The target is a DinB family protein from Bacteroidota, possibly a single domain of it. The binder is a helical miniprotein of 91 residues.

Target sequence: MNSSEEDIRNSLKSLNRTVEELIYFFSQDFDFTKRINTHWNAKDILGHLVFWQESFERNLRCVATGVEPKVLKGKLSEVNKQSVDSTRDVDIDMLINRLKKAQTSIQKNILNTSVFLIPYKKGSRDYSRLEHLKIVDAHIKKHLKQLKKYI

Starting binder: MSEAERYLEELERLLDELEEVAERLEEAEESGGSEEEIEELYRRAESLRRRIARKVDEIERFFERTGGEGSEAHERFEEMYNSLPMDVLKR

Folding the sequences together gives this model.
Amino acid sequence: MNSSEEDIRNSLKSLNRTVEELIYFFSQDFDFTKRINTHWNAKDILGHLVFWQESFERNLRCVATGVEPKVLKGKLSEVNKQSVDSTRDVDIDMLINRLKKAQTSIQKNILNTSVFLIPYKKGSRDYSRLEHLKIVDAHIKKHLKQLKKYI
Amino acid sequence: MSEAERYLEELERLLDELEEVAERLEEAEESGGSEEEIEELYRRAESLRRRIARKVDEIERFFERTGGEGSEAHERFEEMYNSLPMDVLKR
Repeated sequence: MNSSEEDIRNSLKSLNRTVEELIYFFSQDFDFTKRINTHWNAKDILGHLVFWQESFERNLRCVATGVEPKVLKGKLSEVNKQSVDSTRDVDIDMLINRLKKAQTSIQKNILNTSVFLIPYKKGSRDYSRLEHLKIVDAHIKKHLKQLKKYI
Repeated sequence: MSEAERYLEELERLLDELEEVAERLEEAEESGGSEEEIEELYRRAESLRRRIARKVDEIERFFERTGGEGSEAHERFEEMYNSLPMDVLKR
């Protein structure tokens, strides 16, 4: 296994731990209706994270299987609003199941050495497998830190 | 204008510029803009992402150095940080 593939496996390991930590956080007996930032409560943040995890999973899977992905487009603020609006009526247990399902698919497809570049969002360049793992890992860690500070 | 406010205004300006470039990229790709124009826009966006990442690091170090947690400026920074494009966060 070359150095590039070792880095991918290490970043995947980090993301797996981060996802497990997110799941554990939402298994606890907190008030998830508590507002965490100016726009969102804790449950909204979970929906937002699941939405982006599923976007990464979908784009990766499409590229890995030779299917043209339907890449998110438009202003980031509007996409982020959609991430919460589209998940607001989904209960936490279902969001966690969707997160686990997305992560399982990512674990499978991210190791495909024929996948080089994966789209992220219209208006951004395509990113490598390693770059995507780092983006998603950092994004979840950012929100976990915020959740732990204010819950 | 305080030093904290100057930092935040600089970050906000960079974020606005990146959004404008991203919108311009979407338009160019939809309308069949030249490969040269599209590549230049990508280079500009990458430069902006690096500048944003450095500015965020500077602001975090500023608040650590000055003990500014809990201030109105720090709260404003956290709001901007929450709105960051995720592809800035990778490092």

The site combines helices and loops. On the target, Trp52, Ile135 and His139 offer a largely nonpolar surface, a loop from Tyr120 to Tyr127 carries Lys122 and Arg125, and more lysines lie around the edges. Every structure and binding effect described here is predicted by computation, and none is measured in a lab. Each round mutates the running best, initially the starting binder, and is compared with it.

Q: What happens with Glu26→Trp + Glu30→Asp + Asp87→Ile?

A: The variant ranks far worse, and the model cannot place it reliably. In the starting binder, Glu26 of helix 1 hydrogen-bonds to the backbone of the target's Gly74, while Glu30 only grazes the target's Lys73. Asp87, in helix 4, hydrogen-bonds to the target's Ser124 and Tyr127, which an isoleucine side chain cannot do. Lost polar anchors are a plausible cause, but no single mutation can be blamed.

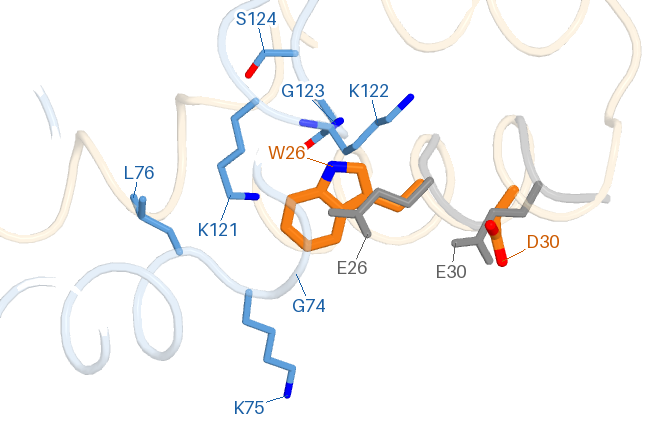
Glu26→Trp and Glu30→Asp overlaid on the earlier pose near the target's Gly74, Lys75 and Lys122, with old side chains gray, new ones orange and target residues blue. These views use one predicted model apiece and draw its polar contacts as dashes; the discussion ignores those that don't recur across predictions.

Q: How does Ala22→Ser + Tyr42→Glu + Glu46→Asp fare?

A: It is computed to be strongly unfavorable, with no dependable pose. All three positions face one target loop. Ala22 of helix 1 rests against its Gly123, while in helix 2, Tyr42 lies along its Arg125 and Glu46 forms a salt bridge with that arginine. Removing the ring and shortening the acid together may loosen this grip.

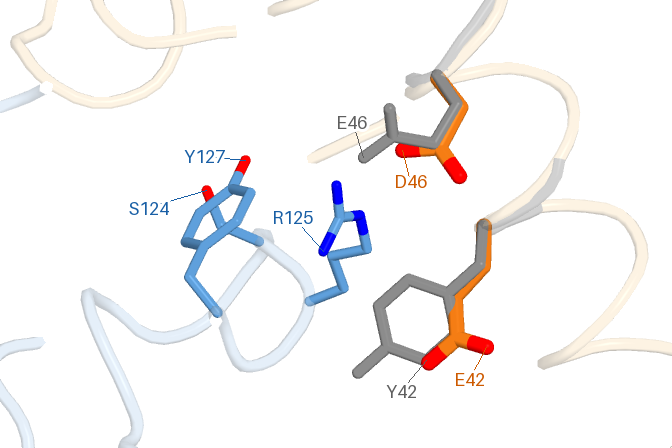
Tyr42→Glu and Glu46→Asp overlaid on the earlier pose beside the target's Ser124, Arg125 and Tyr127.

Q: What does Glu46→Lys do?

A: This ranks far worse and leaves the binder's placement uncertain. The mutation replaces the salt-bridge partner of the target's Arg125 with another positive charge, so attraction probably turns into repulsion.

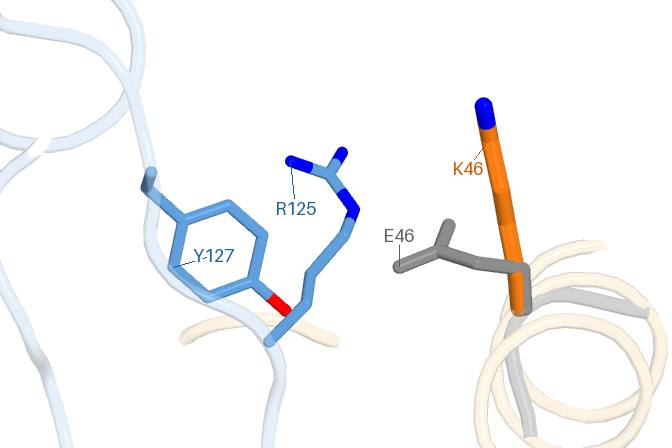
Glu46→Lys overlaid on the earlier pose near the target's Arg125 and Tyr127.

Q: How about Glu19→Leu + Tyr42→Trp?

A: The pair is computed to be very unfavorable, and no trustworthy complex emerges. Glu19, in helix 1, only brushes the target's Lys75 and Leu76, and Tyr42 leans on the target's Arg125. Losing an acid near a lysine could matter, as could fitting a bulkier ring against the arginine.

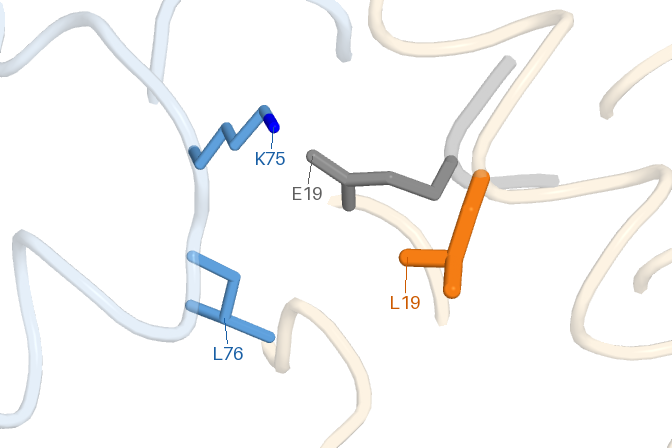
Glu19→Leu overlaid on the earlier pose next to the target's Lys75 and Leu76.

Q: What comes of Arg91→Tyr, at the binder's C-terminus?

A: It ranks far better and becomes the running best. Neither residue makes a lasting contact with the target. Nearby, the binder's Lys90 gains a contact with the target's Glu131, while the binder's Glu79 loses its hold on the target's Thr38. These shifts hardly explain so large a gain. Removing a positive charge from a binder that faces many lysines and an arginine may help.

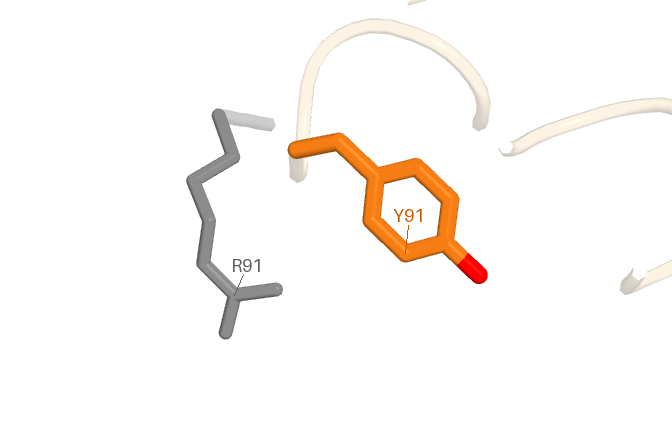
Arg91→Tyr, with no target residue close enough to be drawn.

Q: With Tyr91 in place, what about Glu69→Asp + Lys90→Glu?

A: The combination is computed to be unfavorable. Glu69, in a binder loop, forms a salt bridge with the target's Lys149, which the shorter aspartate scarcely reaches. Glu90 removes a positive charge near the target's Arg125 and touches its Lys134 and Ile135, but gives up its Tyr127 and Glu131. The binder's Arg49 also loses hydrogen bonds to the target's Gly123 and Ser124. Any of these losses could contribute.

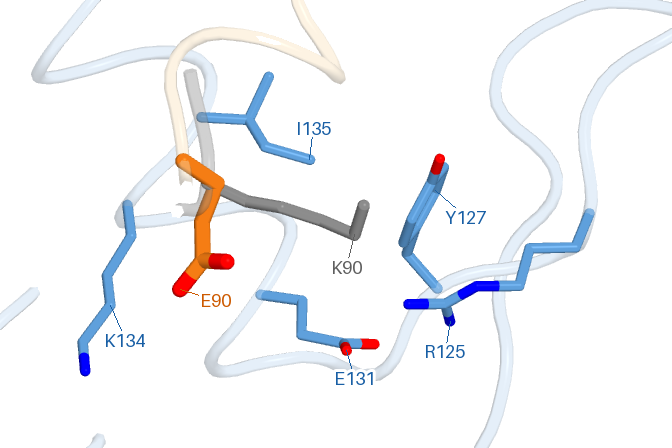
Lys90→Glu among the target's Arg125, Tyr127, Glu131, Lys134 and Ile135.

Q: What is the effect of Met86→Pro?

A: The design ranks far worse, and its docking becomes unreliable. Met86, in helix 4, nestles against the target's Trp52 and His139. Proline is shorter and stiffens the backbone, which this version of the binder apparently cannot accommodate.

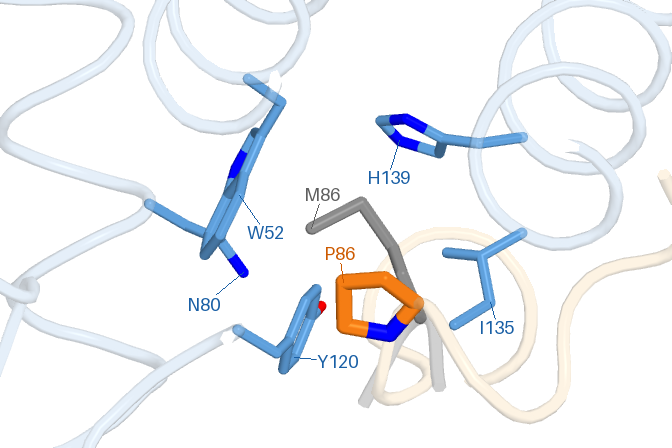
Met86→Pro overlaid on the earlier pose near the target's Trp52, Tyr120, Ile135 and His139.

Q: Where does Glu79→Val + Leu89→Phe + Lys90→Leu land?

A: It ranks about level with the running best and is not kept. In helix 3, Val79 meets the target's Asn37 and His39, where glutamate made only glancing contact. Phe89 keeps the target's Ala138 and His139 and adds its Lys142. Leu90 covers the same target residues as lysine, Tyr127, Glu131 and Ile135, without the charge. The extra contacts bring no net gain, perhaps because the mutations offset one another.

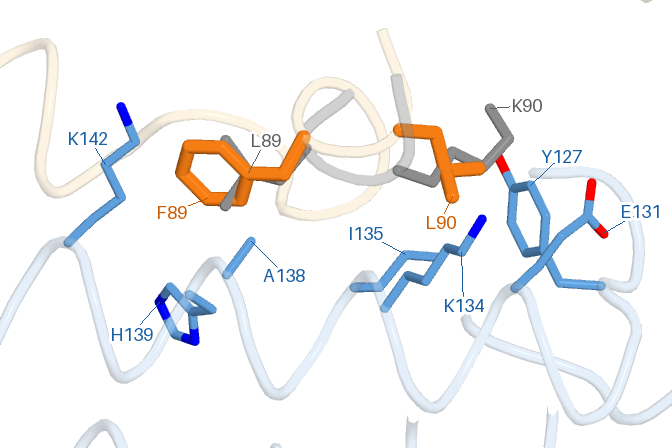
Leu89→Phe and Lys90→Leu beside the target's Tyr127, Ile135, His139 and Lys142.

Q: What follows from Arg49→Ala + Glu69→Gly?

A: This one ranks worse. Arg49, in helix 2, hydrogen-bonds to the target's Ser124 and Gly123 backbone, and Glu69 pairs with the target's Lys149. Neither small replacement keeps a stable contact, and the binder's Glu26 also loses a salt bridge to the target's Lys121. The missing polar links probably account for the drop, though their shares are unknown.

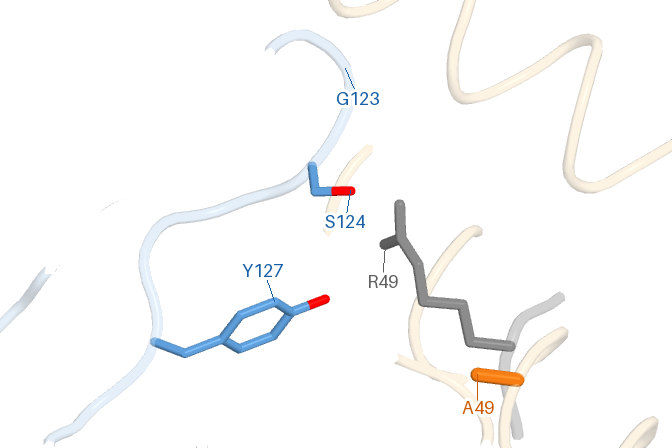
Arg49→Ala near the target's Gly123, Ser124 and Tyr127.

Q: How does Ser83→Gln + Lys90→Leu perform?

A: The pair is computed to be favorable, and both mutations join the running best. Ser83, in helix 3, only skims the target's Leu76, whereas the longer glutamine hydrogen-bonds to the target's Asn80. Leu90 retains lysine's packing, adds the target's Lys134 and removes the like charge near its Arg125. The binder's Tyr91 now hydrogen-bonds to that arginine. Both mutations make chemical sense, but neither is tested alone.

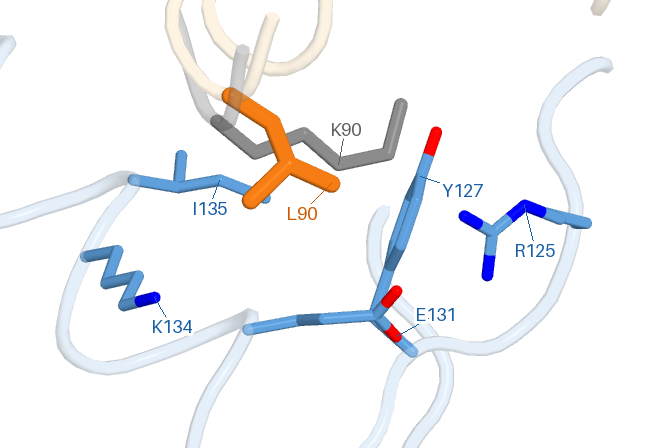
Lys90→Leu with the target's Arg125, Tyr127, Glu131, Lys134 and Ile135.

Q: What does Glu46→Asp + Glu75→Asp + Leu89→Phe bring?

A: It ranks better, and all three are carried forward. Asp75, in helix 3, hydrogen-bonds to the target's Asn37, where glutamate had no regular partner. Phe89 again extends to the target's Lys142, and the binder's Glu79 and Asn82 gain contacts with the target's His39 and Trp40, respectively.

Meanwhile, Asp46 gives up the salt bridge to the target's Arg125, and Tyr91 loses its hydrogen bond there. That bridge is therefore dispensable in this setting, and gains elsewhere may outweigh its loss.

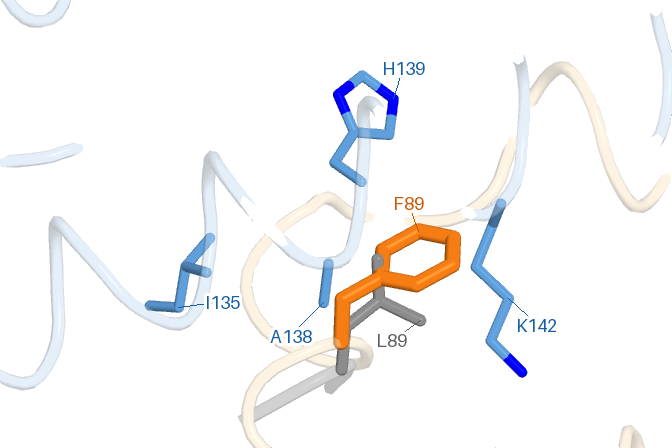
Leu89→Phe beside the target's Ile135, Ala138, His139 and Lys142.

Q: What happens with Asp87→Arg?

A: The mutation is computed to be unfavorable. Asp87 sits against the target's Tyr120 and hydrogen-bonds to its Ser124 and Tyr127. With arginine, the binder adopts a different pose and position 87 merely brushes the target's Ile135. A long, positive side chain seems a poor substitute for a compact acid beside this basic loop.

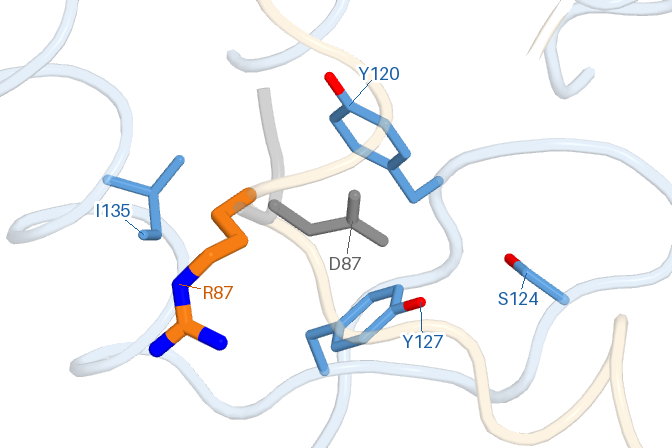
Asp87→Arg near the target's Tyr120, Ser124, Tyr127 and Ile135.

Q: What does Met86→Pro do on the current running best?

A: The ranking is essentially unchanged, and the mutation is not adopted. Proline keeps the target's Trp52, Tyr120 and His139, but loses methionine's reach to Ile135 and Val136 and the backbone hydrogen bond to Tyr120. The binder's Arg49 gains a hydrogen bond to the target's Ser124. The same mutation was very costly earlier, so the mutations added since may hold the binder well enough to absorb it.

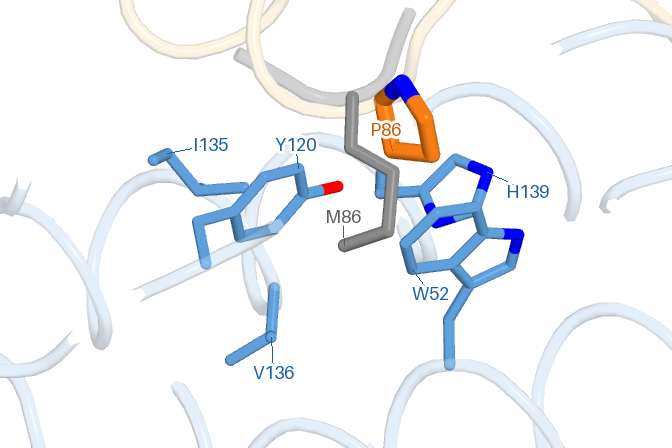
Met86→Pro among the target's Trp52, Tyr120, Ile135, Val136 and His139.

Q: And Ala22→Ser + Tyr42→Glu + Met86→Pro?

A: The trio is computed to be roughly neutral, so the running best stands. Ser22 adds a hydrogen bond to the backbone of the target's Gly123, and Glu42 lies against the target's Arg125 as tyrosine did. Pro86 retains only the target's Trp52 and His139. The binder's Arg49 swaps its hydrogen bond with the target's Tyr127 for bonds to Gly123 and Ser124. These gains at the loop may balance the thinner packing.

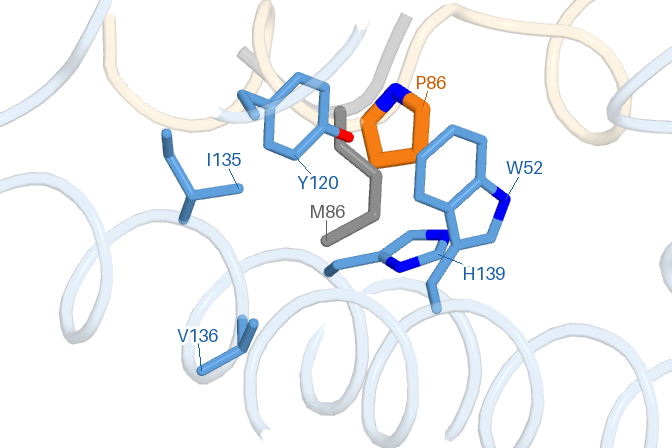
Met86→Pro with the target's Trp52, Tyr120, Ile135, Val136 and His139.

Q: How does His74→Tyr + Met86→Pro + Asp87→Arg turn out?

A: It ranks far worse. Tyr74, in helix 3, gains a hydrogen bond to the target's Lys149 that histidine lacked, while Pro86 again touches only the target's Trp52 and His139. This time Arg87 keeps aspartate's hydrogen bonds to the target's Ser124 and Tyr127, so the contacts do not readily explain the size of the drop. Its positive charge is a suspect, since Arg87 also ranks worse alone.

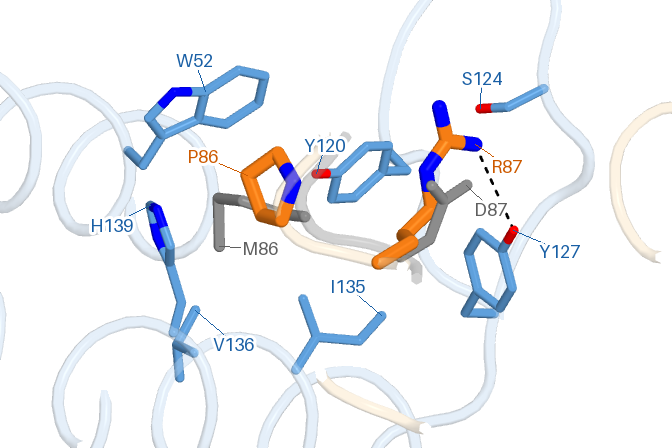
Met86→Pro and Asp87→Arg near the target's Trp52, Tyr120, Ser124, Tyr127 and His139.

Q: What about Tyr42→Glu by itself?

A: It is computed to be strongly unfavorable. The binder moves to another pose, in which Glu42 forms a salt bridge with the target's Lys145 instead of lying against its Arg125. The tyrosine ring may help fix the binder's orientation. Yet Glu42 is tolerated alongside Ser22 and Pro86, so its effect depends on the rest of the sequence.

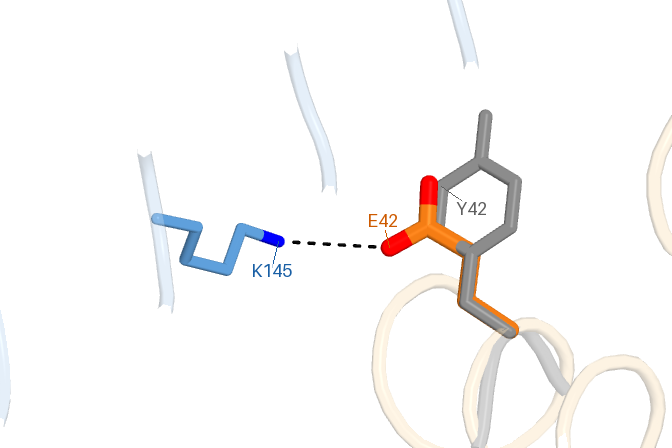
Tyr42→Glu near the target's Lys145, with the old binder overlaid on the new pose.

Q: What is the result of Glu29→Arg?

A: The variant ranks worse. Glu29, in helix 1, has no consistent target partner, and arginine creates a salt bridge with the target's Asp126. However, the binder's Asp75 loses its contact with the target's Asn37, and the binder's Glu78 loses its hydrogen bond to the target's Tyr150. Those losses, or the added positive charge, may outweigh the new bridge.

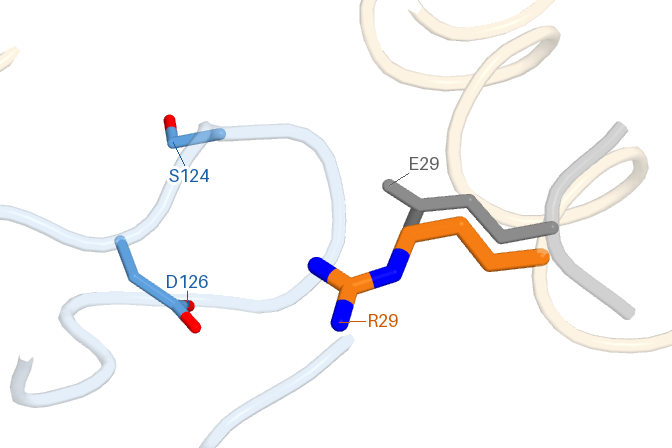
Glu29→Arg beside the target's Ser124 and Asp126.

The best design overall carries Glu46→Asp + Glu75→Asp + Ser83→Gln + Leu89→Phe + Lys90→Leu + Arg91→Tyr. It ranks far better than the starting binder, and its interface is predicted with confidence.

Final binder: MSEAERYLEELERLLDELEEVAERLEEAEESGGSEEEIEELYRRADSLRRRIARKVDEIERFFERTGGEGSEAHDRFEEMYNQLPMDVFLY

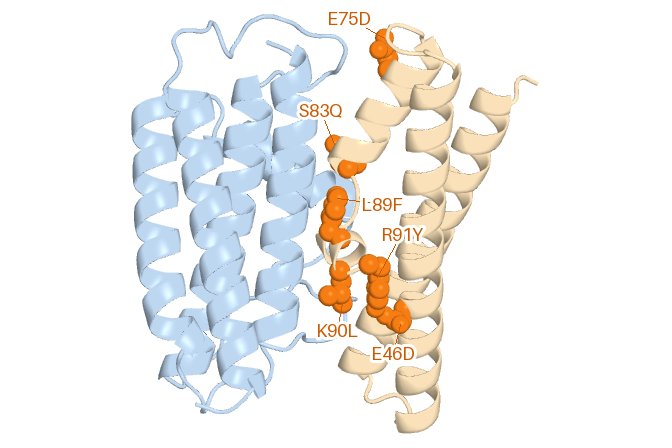
The whole final complex, with the target pale blue, the binder pale orange and side chains that differ from the start shown as orange spheres.

The predictions favor a mostly nonpolar helix 4 at the heart of the interface. The binder's Met86 fills the space by the target's Trp52, Tyr120 and Ile135, although proline is tolerated in some later designs. Phe89 covers the target's His139 and Lys142, and Leu90 lies against its Tyr127 and Ile135, with both entering as parts of favorable combinations. Between them, position 87 does best as a short acid, hydrogen-bonded to the target's Ser124 and Tyr127.

Around that core, the modelled complex favors the binder's Tyr42 against the target's Arg125, with small Ala22 and polar Glu26 and Arg49 holding the nearby loops. Along helix 3, Asp75, Glu78 and Gln83 hydrogen-bond to the target's Asn37, Tyr150 and Asn80, respectively. Glu69 is worth keeping, since both variants that alter it rank worse.

Above all, the predictions discourage added positive charge. Placing it at binder position 29, 46 or 87 is unfavorable, while exchanging Arg91 for tyrosine gives the one large gain. An extra hydrogen bond or salt bridge does not by itself ensure a better predicted binder, so each mutation needs judging by what happens across the whole interface.